Scientist: A loop glutamate sits amid several binder side chains at this site. The target is a protozoan/cyanobacterial-family globin from an unclassified Bacteriovorax: MNSEKDHILQVVRSFYAIAINDVFIGYHFRKISSDPNGHKTIHSDLGAFEDHIPKVVDFWASQLIEGHTPEFNRPNVLKIHEYLKIRRGEVGRWIVLFKENLSKHQSEETKSFNQRWLAKIDLFEAAFIKYYFSAK

The starting nanobody, numbered sequentially, is: EVQLVESGGGLVQAGGSLRLSCAASGSVSLGFLPRWYRQAPGKQRELVASIWRDGVTNYVDSVKGRFTISRDNAENTLYLQMNSLKPEDTAVYYCWDPDATLVSDDYWGQGTQVTVSS

This is the structural model for those sequences.
Amino acid sequence: MNSEKDHILQVVRSFYAIAINDVFIGYHFRKISSDPNGHKTIHSDLGAFEDHIPKVVDFWASQLIEGHTPEFNRPNVLKIHEYLKIRRGEVGRWIVLFKENLSKHQSEETKSFNQRWLAKIDLFEAAFIKYYFSAK
Amino acid sequence: EVQLVESGGGLVQAGGSLRLSCAASGSVSLGFLPRWYRQAPGKQRELVASIWRDGVTNYVDSVKGRFTISRDNAENTLYLQMNSLKPEDTAVYYCWDPDATLVSDDYWGQGTQVTVSS
């Protein structure tokens, strides 16, 4: 129980450290930073996401951990990203970065867990593409 | 929006059986790890059982051997077979599917009441 959630926390924190300064997608993260000047800088500190990261961990724990009881309200994941005006290539960039980061956290103990996480990531990519970039 | 609708609850004597159903409405399939929770009066909601898309199950100790979770992917329906019911099993039972959070906020349904009399 705690080891799986700790693994999620490690992956999420590591991903945010990469993503918030990424040339292609980092600017979206600066819009959601708790730093009031986050939109004006080309760099963000991981500490600016301290209120956000626990909610992200709870979200992934809900998706992946059999015994997890949700601690926060469930967001409408697709709807909450509408204001960011995400581009199709940015979805692809996010996926590449997340998968690369996840591979750095792989061990025999996490191999099966990470395979289920990867399957979930593919599902989310397909849902984002359908929601934002389909005709109609 | 997607909704999960629980049914099959009722009043039953101790030792009896009930079968709960949970149907996903709309065009959304059951996700990777749907599950049943229950909430007794004055208590926090607790996990009862979960099932992965590939059929792997998990149960809390208090229901092991008495309850069976199952899923029918073709019918998009989650089930909970409850046997050897005890008064302690009295609660509102909720199904929950974390994949529904892609399209909905706070989608806990109304649940289905299970009451086990002694």

Colleague: That glutamate is the target's E66. The structures here are model-generated, and their effects on binding are computed, not measured.

Scientist: In the binder, CDR1's R35 hydrogen-bonds to the target backbone at S62, I65 and H68, while CDR3's D106 contacts target N73 and R74. Is R35Y+D106N predicted to bind less or more avidly than the start?

Colleague: Less avidly, with no reliable pose. Tyrosine probably cannot reproduce arginine's several hydrogen bonds, though either change could be responsible.

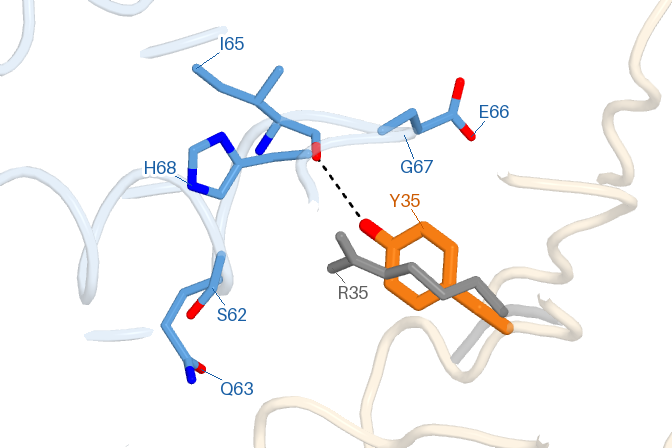
R35Y near target S62, I65 and H68, with the old side chain gray, the new orange and target residues blue. In every panel, a dashed line is a polar contact in that particular model; the text follows the consensus of the predictions, so the two can differ.

Scientist: CDR3's P98 rests against target S62 and Q63. Describe the change in predicted affinity from P98Y.

Colleague: It falls, and the placement becomes uncertain. Proline's compact ring may both fit this spot and shape the loop.

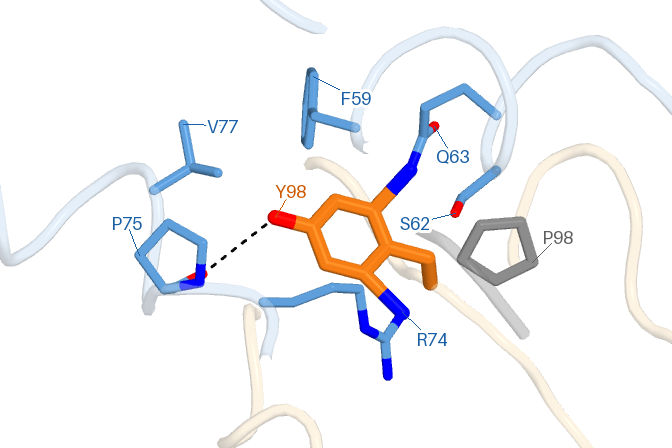
P98Y beside target S62 and Q63.

Scientist: CDR2's W52 touches target R116 and hydrogen-bonds to E66; CDR3's V103 bonds through its backbone to target N76. Does W52F+V103T cost us predicted binding?

Colleague: Yes, and no convincing complex emerges. Phenylalanine lacks tryptophan's hydrogen-bond donor, a plausible cause, but V103T could contribute.

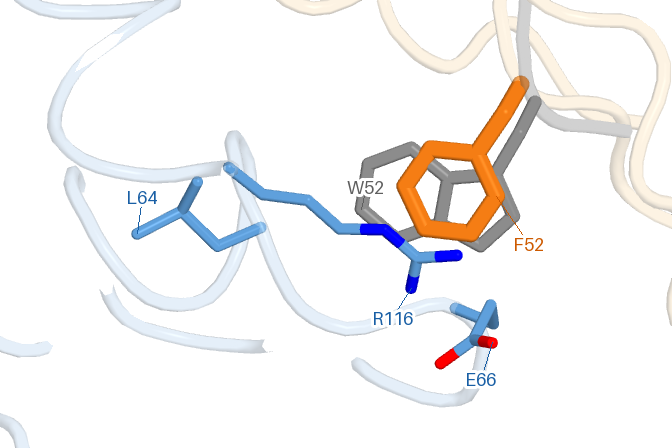
W52F near target L64, E66 and R116.

Scientist: CDR2's D54 has no steady contact. What's D54Y+V103F, again replacing the valine by target N76, likely to do to binding?

Colleague: Likely diminish it. The pose is unresolved, and the contacts don't explain which added ring is the trouble.

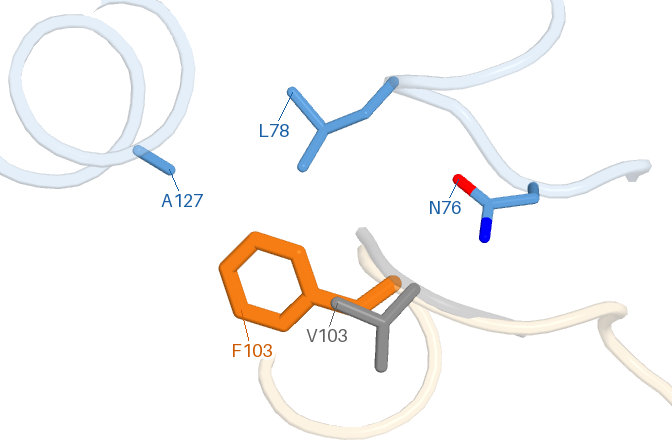
V103F near target N76, L78 and A127.

Scientist: CDR3's T101 leans on target R74 and pairs backbones with V77. Does T101G weaken or strengthen predicted binding?

Colleague: Neither; it's about steady. Glycine loses the R74 contact but keeps the backbone bond, suggesting the side chain is dispensable. The start remains the running best.

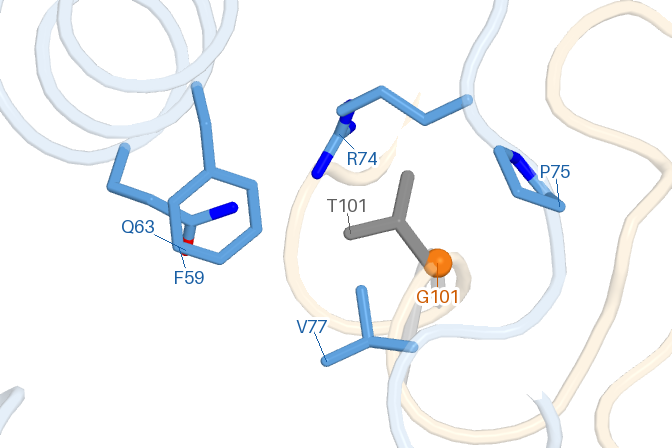
T101G near target R74 and V77.

Scientist: CDR1's L33 lies against target E66, which CDR2's S50 only grazes. Should the L33F+S50I mutant bind less or more avidly?

Colleague: Less avidly, by prediction, without a dependable pose. Two larger side chains may crowd the glutamate.

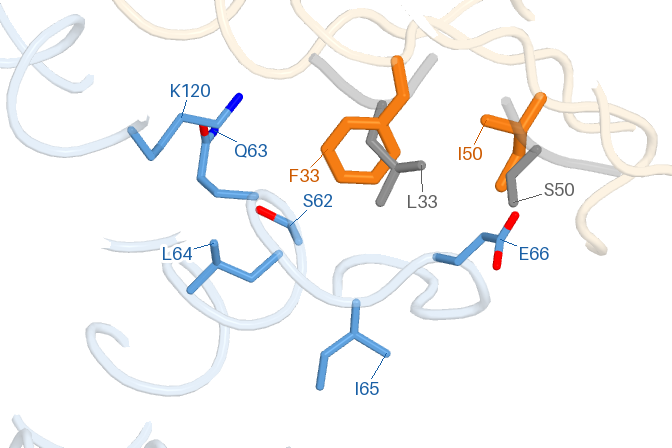
L33F+S50I around target E66.

Scientist: Beside T101 and its contacts with target R74 and V77, L102 touches target V77 and F124 and pairs backbones with L78. How does predicted affinity respond to T101L+L102Q?

Colleague: It rises, making this the running best. Q102 packs against target V77 and L78 and bonds to both backbones, while L101 merely brushes P75 and N76. Binder F32 gains contact with target K120, though P98 and D105 each lose a hydrogen bond. The loop may sit better, but neither change earns the credit alone.

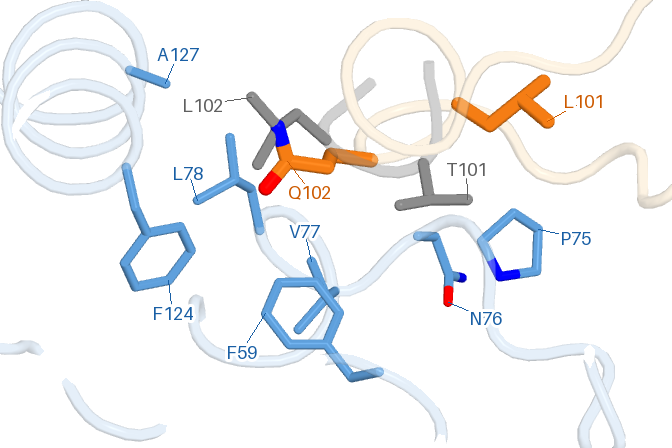
T101L+L102Q near target P75, N76, V77 and L78.

Scientist: On that new background, CDR3's Y107 rests on target P75. Does Y107S cost anything in modelled binding?

Colleague: Yes, a great deal, and the pose is no longer credible. Aromatic rings stack well on proline, and serine probably leaves that surface uncovered.

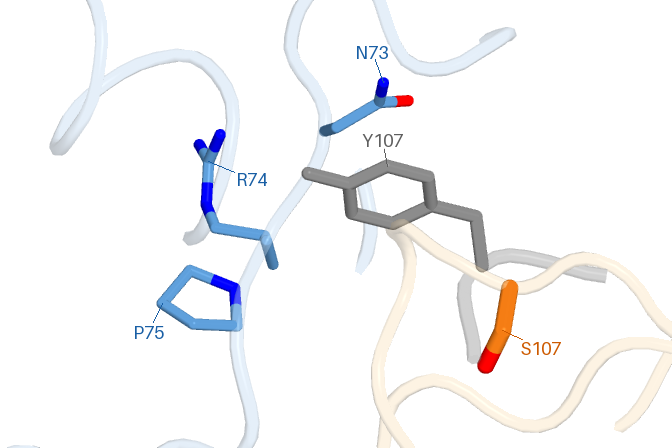
Y107S beside target P75.

Scientist: What's L33G+Y107R likely to do to binding, given L33's contact with target E66 and Y107's with P75?

Colleague: Likely diminish it sharply, with no settled pose. Losing the tyrosine ring again could suffice, although glycine also strips away the leucine's packing.

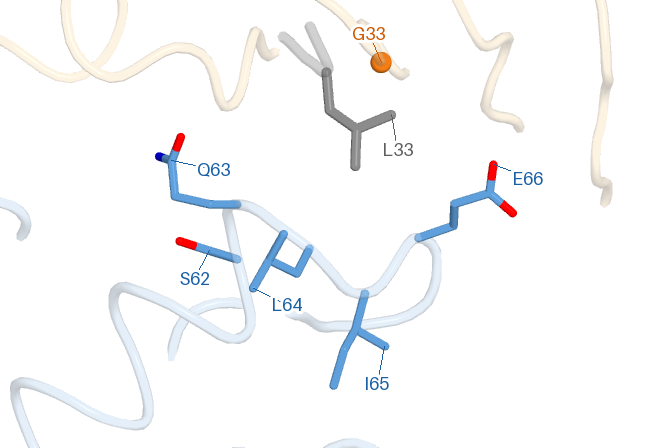
L33G near target L64, I65 and E66.

Scientist: In CDR3, D99 forms a salt bridge with target K120, and S104 skims target P75 and N76. Does D99E+S104Y weaken or strengthen predicted binding?

Colleague: It weakens it greatly, leaving no trustworthy placement. The charge is preserved, so extra length or bulk at either position may be the problem.

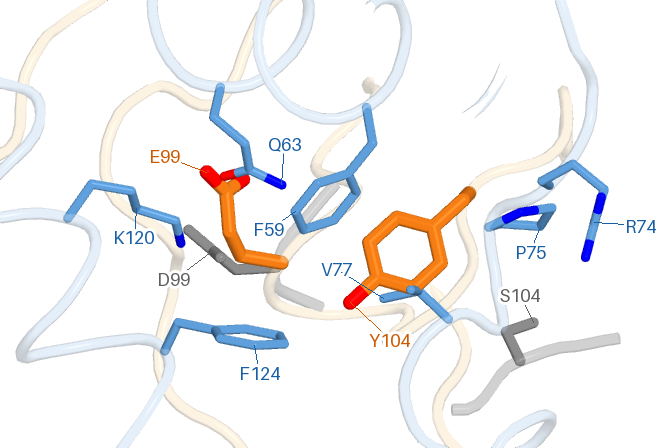
D99E+S104Y laid onto the earlier design's pose, near target P75 and K120.

Scientist: CDR2's N58 touches target E66, and L101 lightly meets target P75 and N76. Is N58R+L101G expected to bind less or more avidly than the running best?

Colleague: Less avidly, and its position is unclear. Arginine complements glutamate in charge but may be too long here. Glycine was tolerated at 101 earlier, which points tentatively to N58R.

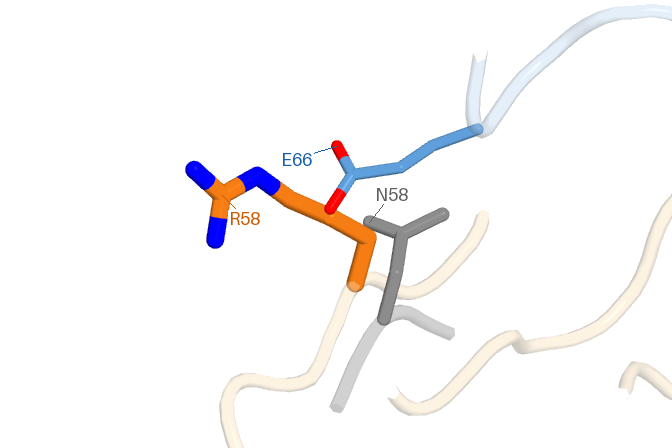
N58R beside target E66.

Scientist: W52 now contacts target L64, E66 and R116, still hydrogen-bonding to E66. Describe the predicted affinity after W52K.

Colleague: It falls steeply, with no firm pose. Lysine could pair with E66, but lacks the broad ring and may repel R116. Together with the phenylalanine mutant, this suggests the site favors both a ring and a donor.

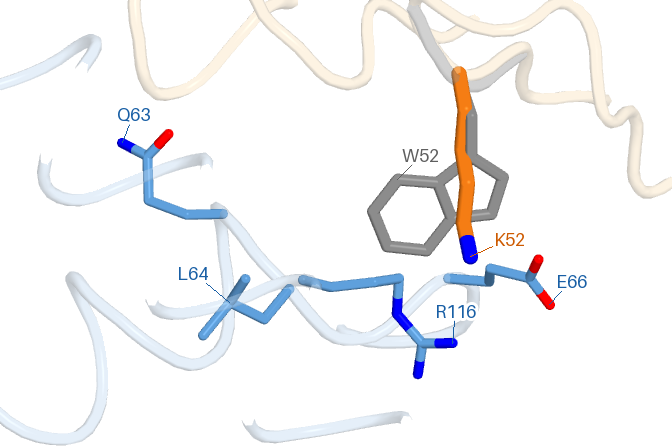
W52K laid onto the earlier design's pose, near target L64, E66 and R116.

Scientist: CDR3's W96 packs against target S62 and P70, while L101 hardly reaches P75 and N76. Does W96Y+L101G cost us predicted binding?

Colleague: No, it gains and becomes the running best. Y96 keeps only P70, and G101 makes no steady contact. Binder Y107 picks up target R74, while Q102 loses its bond to V77. Smaller residues may let the loop settle, but the contacts don't clearly explain this joint gain.

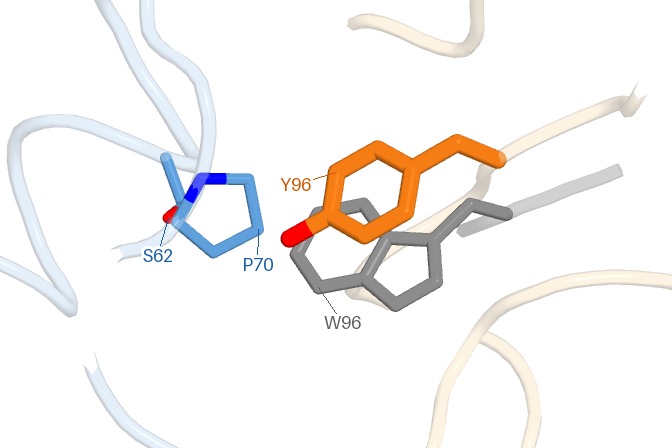
W96Y near target S62 and P70.

Scientist: With those changes kept, D99 still pairs with target K120. What's D99E alone likely to do to binding?

Colleague: Likely diminish it severely; no clear pose remains. One extra methylene probably misplaces the carboxylate or disturbs the loop. That could also account for the D99E+S104Y result.

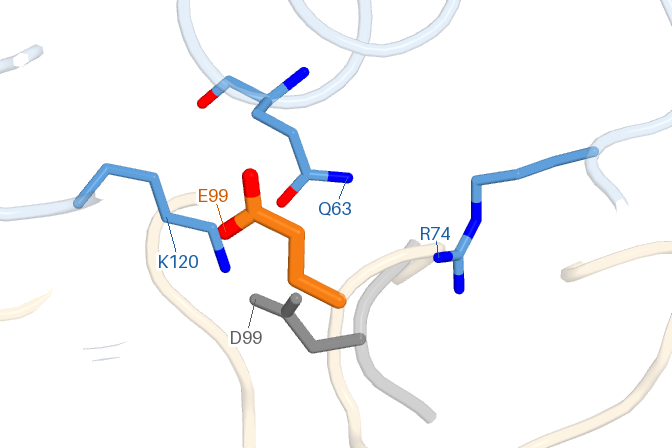
D99E laid onto the earlier design's pose, near target Q63, R74 and K120.

Scientist: S50 still makes only glancing contact with target E66. Does S50P weaken or strengthen predicted binding?

Colleague: It strengthens it greatly, so we keep it. P50 packs against E66, and framework L47 gains contact with target G67, while N58 stops packing against E66. Proline's compact ring may fill space that serine leaves open, whereas isoleucine, tried only alongside L33F, may fit less well.

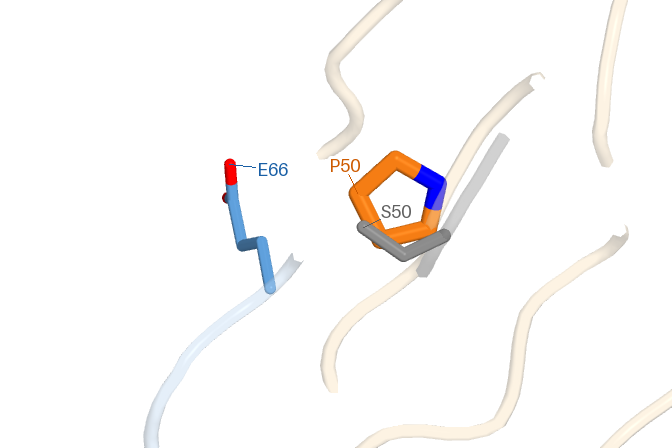
S50P beside target E66.

Scientist: Which design comes out best overall?

Colleague: The one carrying S50P+W96Y+T101G+L102Q, with a confidently modelled interface and far better predicted binding than the start: EVQLVESGGGLVQAGGSLRLSCAASGSVSLGFLPRWYRQAPGKQRELVAPIWRDGVTNYVDSVKGRFTISRDNAENTLYLQMNSLKPEDTAVYYCYDPDAGQVSDDYWGQGTQVTVSS

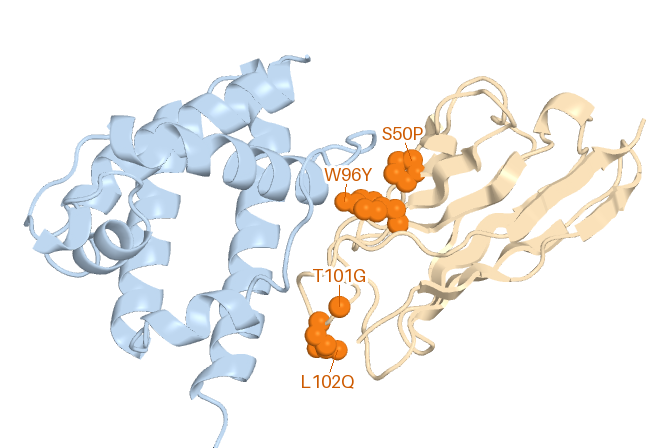
The final complex, target pale blue and binder pale orange, with side chains that differ from the start as orange spheres.

Scientist: So what does this target want from a binder?

Colleague: The predictions favor close packing around its E66, from binder L33, compact P50 and W52, with W52 and N58 supplying hydrogen bonds. Binder R35 and Y37 donate bonds to the nearby target backbone, and F32 covers the helix from R116 to L123.

They also favor aspartates facing the target's basic residues: D99 with K120, where length appears critical, D54 with R116, and D106 with R74. In CDR3, they support proline at 98 and aromatics at 96 and 107, while 101 needs no side chain. Q102 and Y96 are supported only as parts of paired changes.

They argue against lengthening D99, putting a bulky ring at 98, removing the ring at 107, or trading W52 for a positive charge just because E66 is acidic.